The starting design was a 74-residue minibinder that lay with its first strand paired against a strand of the target, an FAD dependent oxidoreductase domain-containing protein from Pentapetalae. All structures and binding effects here are model predictions, and experiments might show something different.

Target sequence: MGSSGELWFDVIVVGGGIMGSCTAYETSKRGYSTLLLEQFDLLHNRGSSHGESRTLRVTYPEHYYPSLVIESSRLWDQAQAEIGYRVLYPTTQLDIGPSDDLSLQAVLSSCLSNSVGCRILDPLQLEQEFFGRVVIPEGWIGVVSEGAAVIKPTKAVAMFQALALRHGAVLRDNMQVSQRYS

Starting binder sequence: MDENEKSVVKLSAKGLKVFKSMDEEDKKLFEKIIGNFNIIFDDDDDDDDYDESVIIRIIFNGKFIELLLKYKKK

Here is the predicted structure of the unmutated complex.
Amino acid sequence: MGSSGELWFDVIVVGGGIMGSCTAYETSKRGYSTLLLEQFDLLHNRGSSHGESRTLRVTYPEHYYPSLVIESSRLWDQAQAEIGYRVLYPTTQLDIGPSDDLSLQAVLSSCLSNSVGCRILDPLQLEQEFFGRVVIPEGWIGVVSEGAAVIKPTKAVAMFQALALRHGAVLRDNMQVSQRYS
Amino acid sequence: MDENEKSVVKLSAKGLKVFKSMDEEDKKLFEKIIGNFNIIFDDDDDDDDYDESVIIRIIFNGKFIELLLKYKKK
């Protein structure tokens, strides 16, 4: 253990997933002394939550504020520009289901209410637009919208942690602690 | 089915959990809808051989399944 002076942190962030790492980047970028603690279980066969880190994210939730999603996109662009590589890849979103499904209707209503561009496609139009790859039953529709993106989660975590370190944040986890003091 | 088809469907971890929880009738409907796809699990960040990708949510019976379709336009 170091015998040097006490470490001072304005912010302590618990959890090194995408949200925690992004928080550490933002607080350190704003000049707050920041400590990020990763409390994921070690690789000791404990049924890890690594599947969550592999999940593709960034869909337009039915009841989220699109303005909040847009602001998040700008923040992602800033981080990617600073680090020099991309982790977020814009893509088209297609929602399909029975035309009378309440959840699907809520998606459409949200798009219209928030001026998010979307299009309604019947089964024939879907088949044509997606080159025969999307075939849905009669009575179903598709809602096509833009503004969604695919995130590469492991790369995104690495990006935010690297950026947080560049801004002076301190990152602690079991692997980093062991490597630094072994 | 032609194994040389140019499209791939990836099922997210959450999508897989929803699929496994479906009753047999819902599973049959889902499989009929995606029957033109080769489904794989999304464990690889290096898959750059495809021209397009689309996030697809399939919504029915109060559930949804999200998957990523990757394909070549040609």

The binder's I55, R57 and I59 made backbone hydrogen bonds to the target's T92, L94 and I96, and its R57 also formed a salt bridge with target D95. Binder L29, I33, I58 and F60 gathered around target W140, while F37 and Y71 rested against target R133. An aspartate-rich binder loop reached the target's R54 and K152. Each design below was made from the running best and compared with it, and swaps always refer to binder residues.

The first design combined S53V and I55P, and its predicted affinity improved. The serine had hydrogen-bonded to target T91, whereas the valine leaned on target V150, a suitably nonpolar partner. Proline has no backbone NH to donate, and position 55 lost its bond to target T92, but it kept the one to L94 and sat against the target's T55, T91 and V150. Closer nonpolar packing may have outweighed the lost bonds, though neither swap was tested alone. This became the running best.

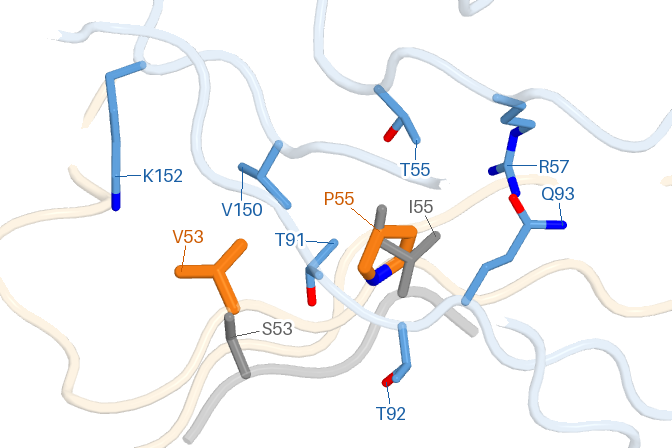
I55P and S53V near target T55, T91, T92 and V150, with old side chains in gray, new ones in orange and target residues in blue. Here and below, any dashes link polar atoms that lie close in one sampled model; only those that persist from model to model count as bonds in the text.

By the model's reckoning, the L69K variant was a far weaker binder than the running best. The leucine, on the second strand, had only grazed target R133 and V134, and with lysine the model found no reliable placement for the binder. A positive charge beside R133 may have been unwelcome, or the leucine may have supported the binder's own fold.

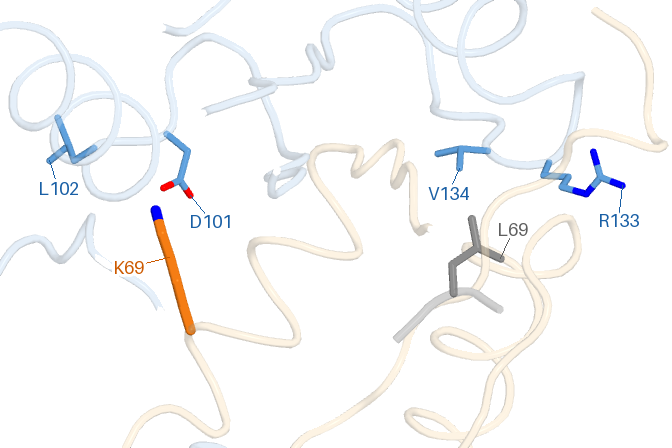
L69K laid onto the earlier design's pose, near target R133 and V134.

The modeled complex suggested that D47W with I59T left binding about where it was. In the acidic loop, the aspartate had only brushed target V150, I151 and K152, while the tryptophan lay against all three and Y89. At position 59, threonine kept the backbone pairing with target I96 but traded contact with L104 for D101, and binder F60 lost touch with target P98. A gain and a loss may have cancelled. Neither swap was kept.

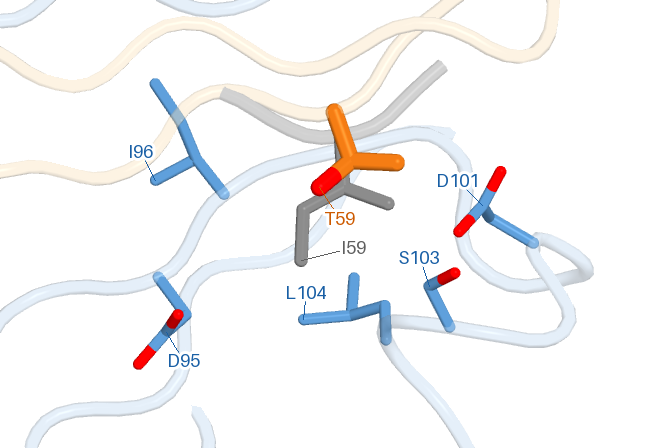
I59T among target D95, I96, D101 and L104.

For K10R, predicted affinity was essentially unaltered. The lysine, in the first helix, had no steady contact with the target. The arginine came near target R54, a like charge that offered it no favorable pairing, and the swap was dropped.

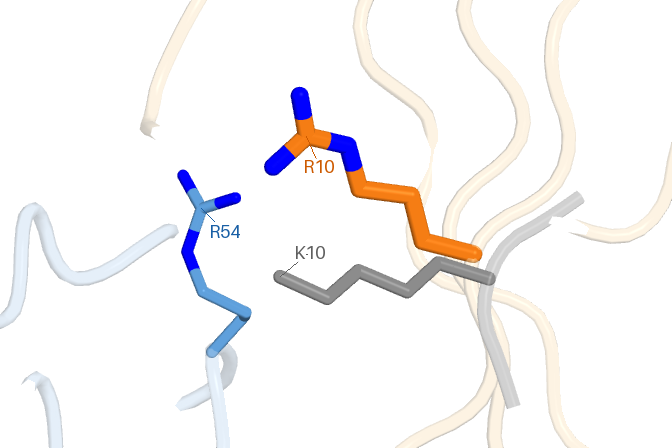
K10R and target R54.

The variant with D45L, R57E and Y71W was, as modeled, a far weaker binder. It had no dependable pose. Binder D45 had touched target P153, Y71 had rested on F131 and R133, and the binder's R57 had formed the salt bridge with target D95. Putting glutamate opposite that aspartate was a plausible cause, but the three swaps could not be separated.

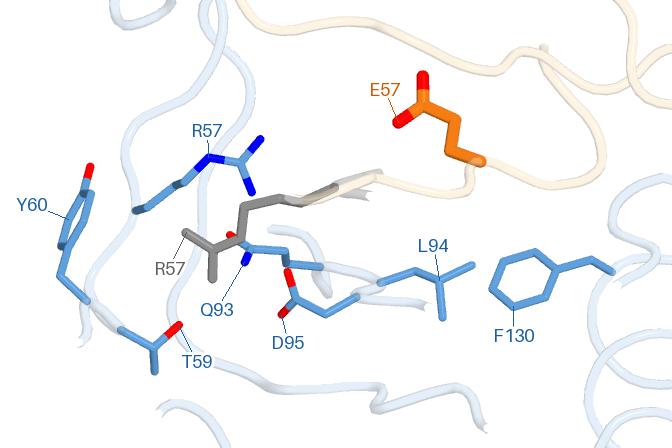
R57E laid onto the earlier design's pose, near target R57, L94 and D95.

Modeling suggested that D45N, P55F and E66L together loosened binding greatly. The binder shifted to a different pose. N45 lost the contact with target P153, and L66 only skimmed target T55, as the glutamate had skimmed target R57. F55 regained the backbone bond to target T92 but lay against Q93 and A148, away from the proline's side-chain partners. Its ring may have been too bulky for the original seat, though it was not tested alone.

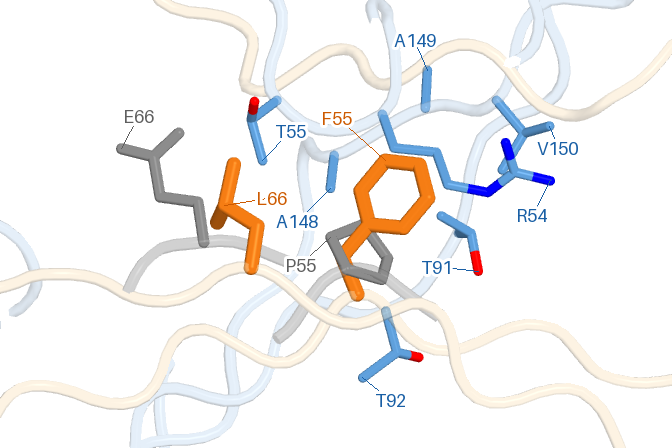
P55F and E66L near target R54, T55, T92 and A148.

With S7N, F37M and N38D, predicted affinity improved. All three changed how the binder met target R133. Position 7 gave up its hydrogen bond to that arginine, and M37 kept only the phenylalanine's contact with target V134. D38 formed a salt bridge with R133, where the asparagine had made no steady contact. The new charge pair was an appealing explanation, but the credit belonged to the set, which was carried forward as the running best.

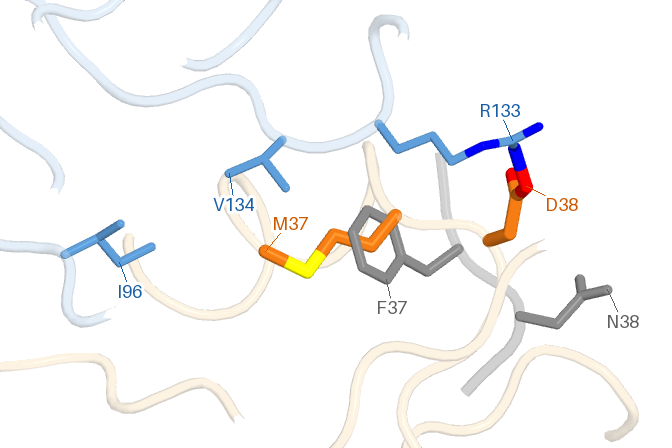
F37M and N38D beside target R133 and V134.

The model rated D47W, this time on its own, a stronger binder than the running best. The aspartate had by now formed a salt bridge with target R54. The tryptophan gave that up, lay against target Y89, V150 and K152, and made a backbone hydrogen bond to K152. A broad ring suits a patch made of an aromatic residue, a valine and a lysine's hydrocarbon stem, which probably explained the gain. Nearby, binder F41 gained a backbone bond to target R54 and D49 bonded to target Y89, although D48 lost its salt bridge with K152. The swap was kept.

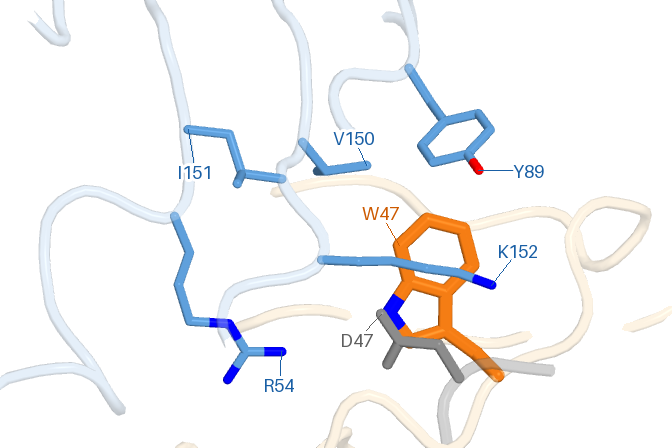
D47W among target Y89, V150 and K152.

The modeled complex suggested that L29I did not appreciably change binding. The leucine, in the third helix, had touched target P137, and the isoleucine reached both P137 and W140. Either nonpolar side chain seemed adequate there, and the running best stood.

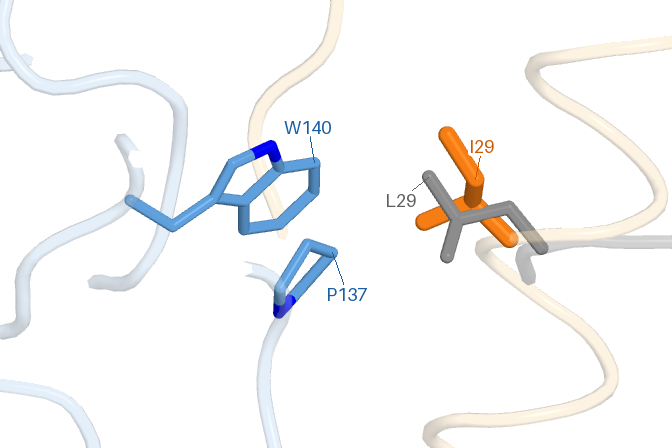
L29I beside target P137 and W140.

Predicted affinity for K74Q was severely compromised. The variant could not be placed with confidence, even though this last residue of the binder had made no steady contact with the target. The contacts did not explain the result.

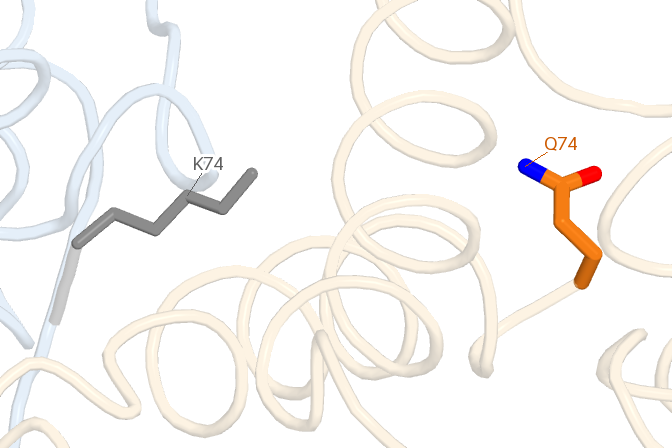
K74Q laid onto the earlier design's pose, with no target residue close enough to be drawn.

By the model's reckoning, F41A with L69H gave a much weaker binder. No trustworthy pose emerged. F41 had bonded to target R54 through its backbone, which alanine could also do, so any cost there more likely came from losing the ring's support for the loop. L69 had rested on target R133, and was again replaced by something more polar. Either swap could have been responsible.

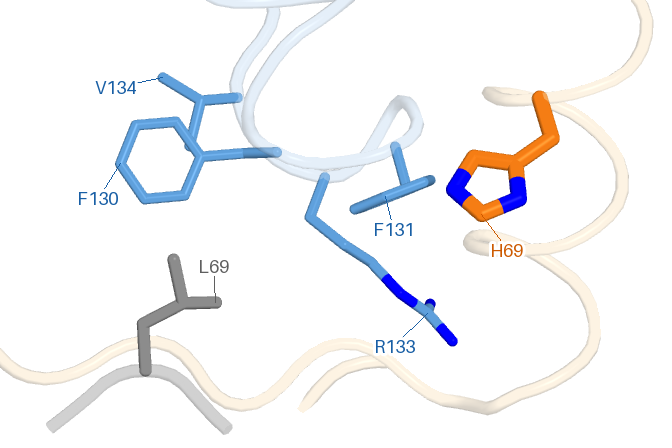
L69H laid onto the earlier design's pose, near target F131, R133 and V134.

In the model, D42S with D48V loosened binding sharply. The binder again had no settled position. D42 had sat against target G51 and formed a salt bridge with R54, while D48 had only grazed K152. Removing two negative charges from a loop facing basic residues may have been the trouble.

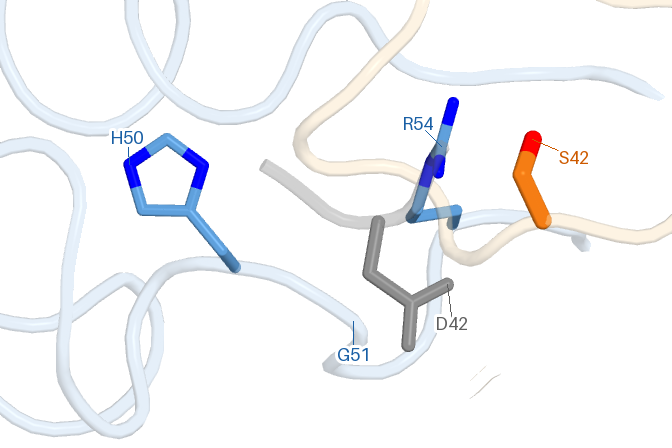
D42S laid onto the earlier design's pose, near target H50, G51 and R54.

For D42E, I59T and L69H together, computed affinity fell steeply. The original residues had contacted target R54, L104 and R133 respectively, and the variant gave no reliable pose in which to follow those contacts. Two of the swaps made nonpolar strand residues more polar, which may have mattered, but none was isolated.

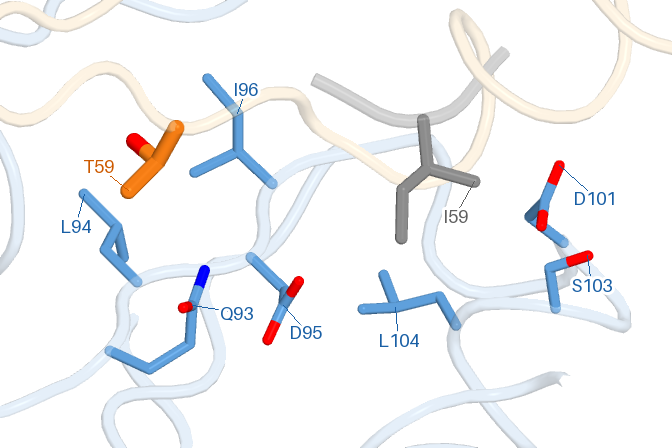
I59T laid onto the earlier design's pose, near target I96, D101 and L104.

The model judged the variant with A13E, G15H and I56V a far weaker binder. It too lacked a credible pose. A13 and G15, in the second helix, had no steady target contacts, while I56 had lain against target L94 and I96. Larger residues in the helix might have disturbed the binder's fold, but the contacts did not settle the cause.

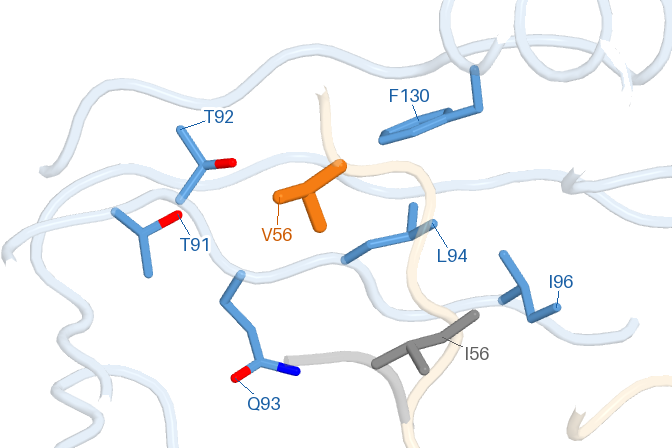
I56V laid onto the earlier design's pose, near target L94, I96 and F130.

The modeled complex suggested that D42E, I56V and E66T together left binding about the same. V56 kept both of the isoleucine's contacts, with target L94 and I96. E42 lost the salt bridge with target R54, and T66 lost the one with target R57. Neither bridge appeared indispensable, and I56V and D42E were evidently tolerable in this company. The running best was unchanged.

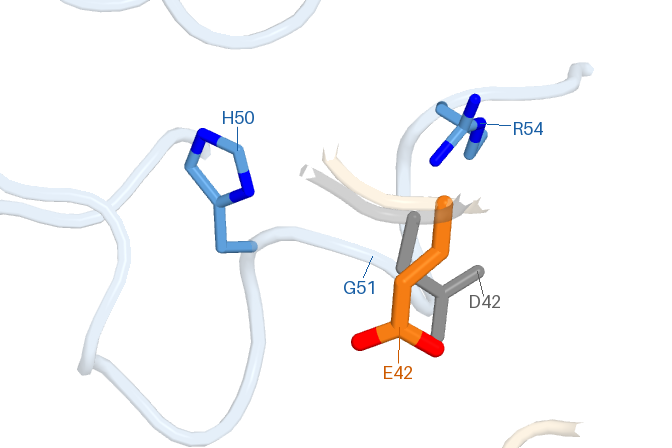
D42E near target H50, G51 and R54.

Predicted affinity for L68N, L69F and K73N was heavily compromised. L68 had packed against target R54, whereas the asparagine only brushed target T55. F69 still touched target R133, and position 73 had no steady contact before or after. Binder F41 also lost its bond to target R54, and D45 its contact with K152. Losing the leucine at 68 may have unsettled the neighboring loop, though the change at 69 could also have contributed.

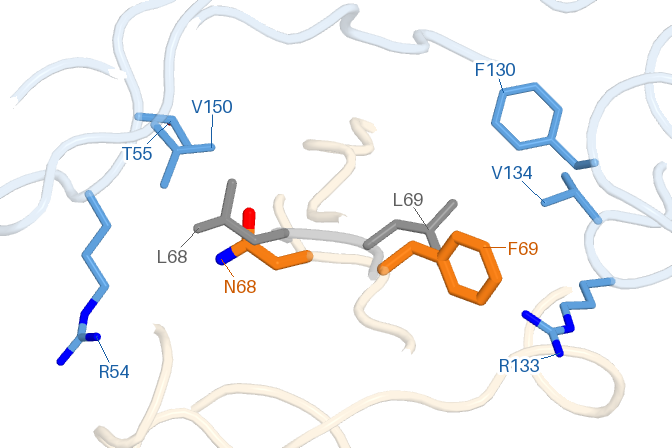
L68N and L69F near target R54, T55 and R133.

By the model's reckoning, I56V with I59T made a far weaker binder. The model could not seat it reliably. The two isoleucines had covered target L94, I96 and L104. Each swap had appeared before in a design that held level, so trimming both at once may have left the paired strand with too little nonpolar support.

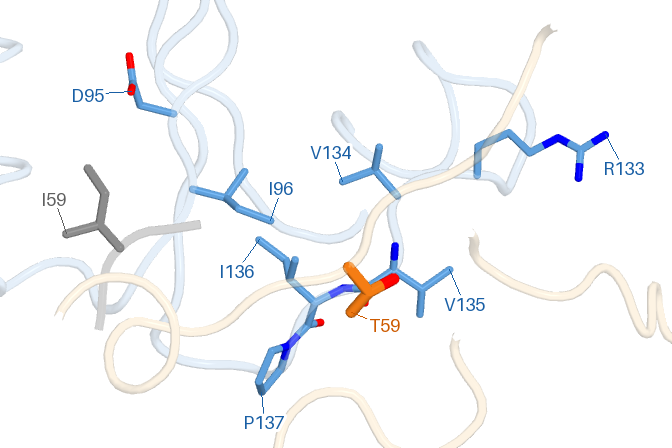
I59T laid onto the earlier design's pose, near target D95 and I96.

The modeled complex suggested that P55A made little difference to binding. Alanine gave up the proline's packing against target T55, T91, Q93 and V150, but kept the backbone bond to L94 and restored the one to T92. Packing and strand pairing seemed to trade about evenly, and the proline stayed.

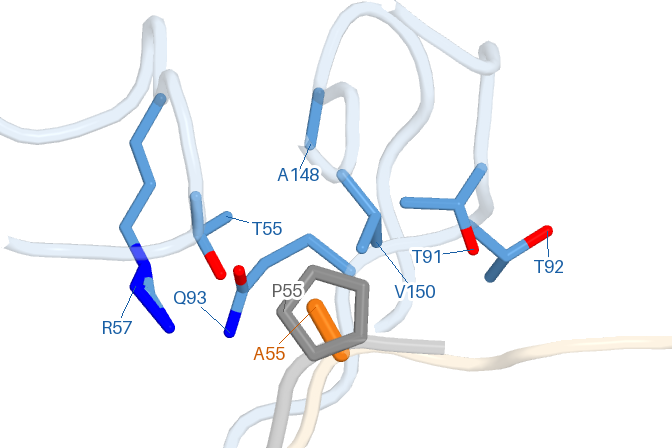
P55A near target T55, T91, T92, Q93 and V150.

The best design overall was the one made by adding D47W alone. It carried S7N, F37M, N38D, D47W, S53V and I55P, had a confidently modeled interface, and was predicted to bind far better than the start.

Final binder sequence: MDENEKNVVKLSAKGLKVFKSMDEEDKKLFEKIIGNMDIIFDDDDDWDDYDEVVPIRIIFNGKFIELLLKYKKK

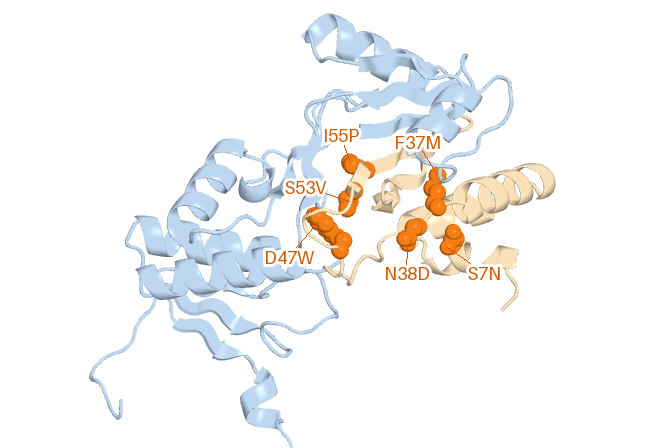
The whole final complex, with the target in pale blue, the binder in pale orange and side chains that differ from the start as orange spheres.

Overall, the predictions favored a binder strand at 53 to 60 paired with target L94 and I96. Its best form had valine at 53, a small residue such as proline or alanine at 55, arginine at 57 facing target D95, and isoleucines at 56 and 59. Nonpolar binder residues at 29, 33, 58 and 60 covered the area around target W140. The clearest single gain was tryptophan at 47, against target Y89, V150 and K152, within a loop that otherwise stayed acidic opposite R54 and K152. Aspartate at 38 came in with a favored set, although its bridge to target R133 was not among the final contacts.

The predictions also favored keeping the leucines at 68 and 69, as every design that replaced L69 fared far worse. Swaps to avoid on their own were L69K and, for unexplained reasons, K74Q. With less certain blame, the predictions argued against reversing the charge at 57, putting a bulky ring at 55, stripping acids from the loop, or shrinking 56 and 59 together.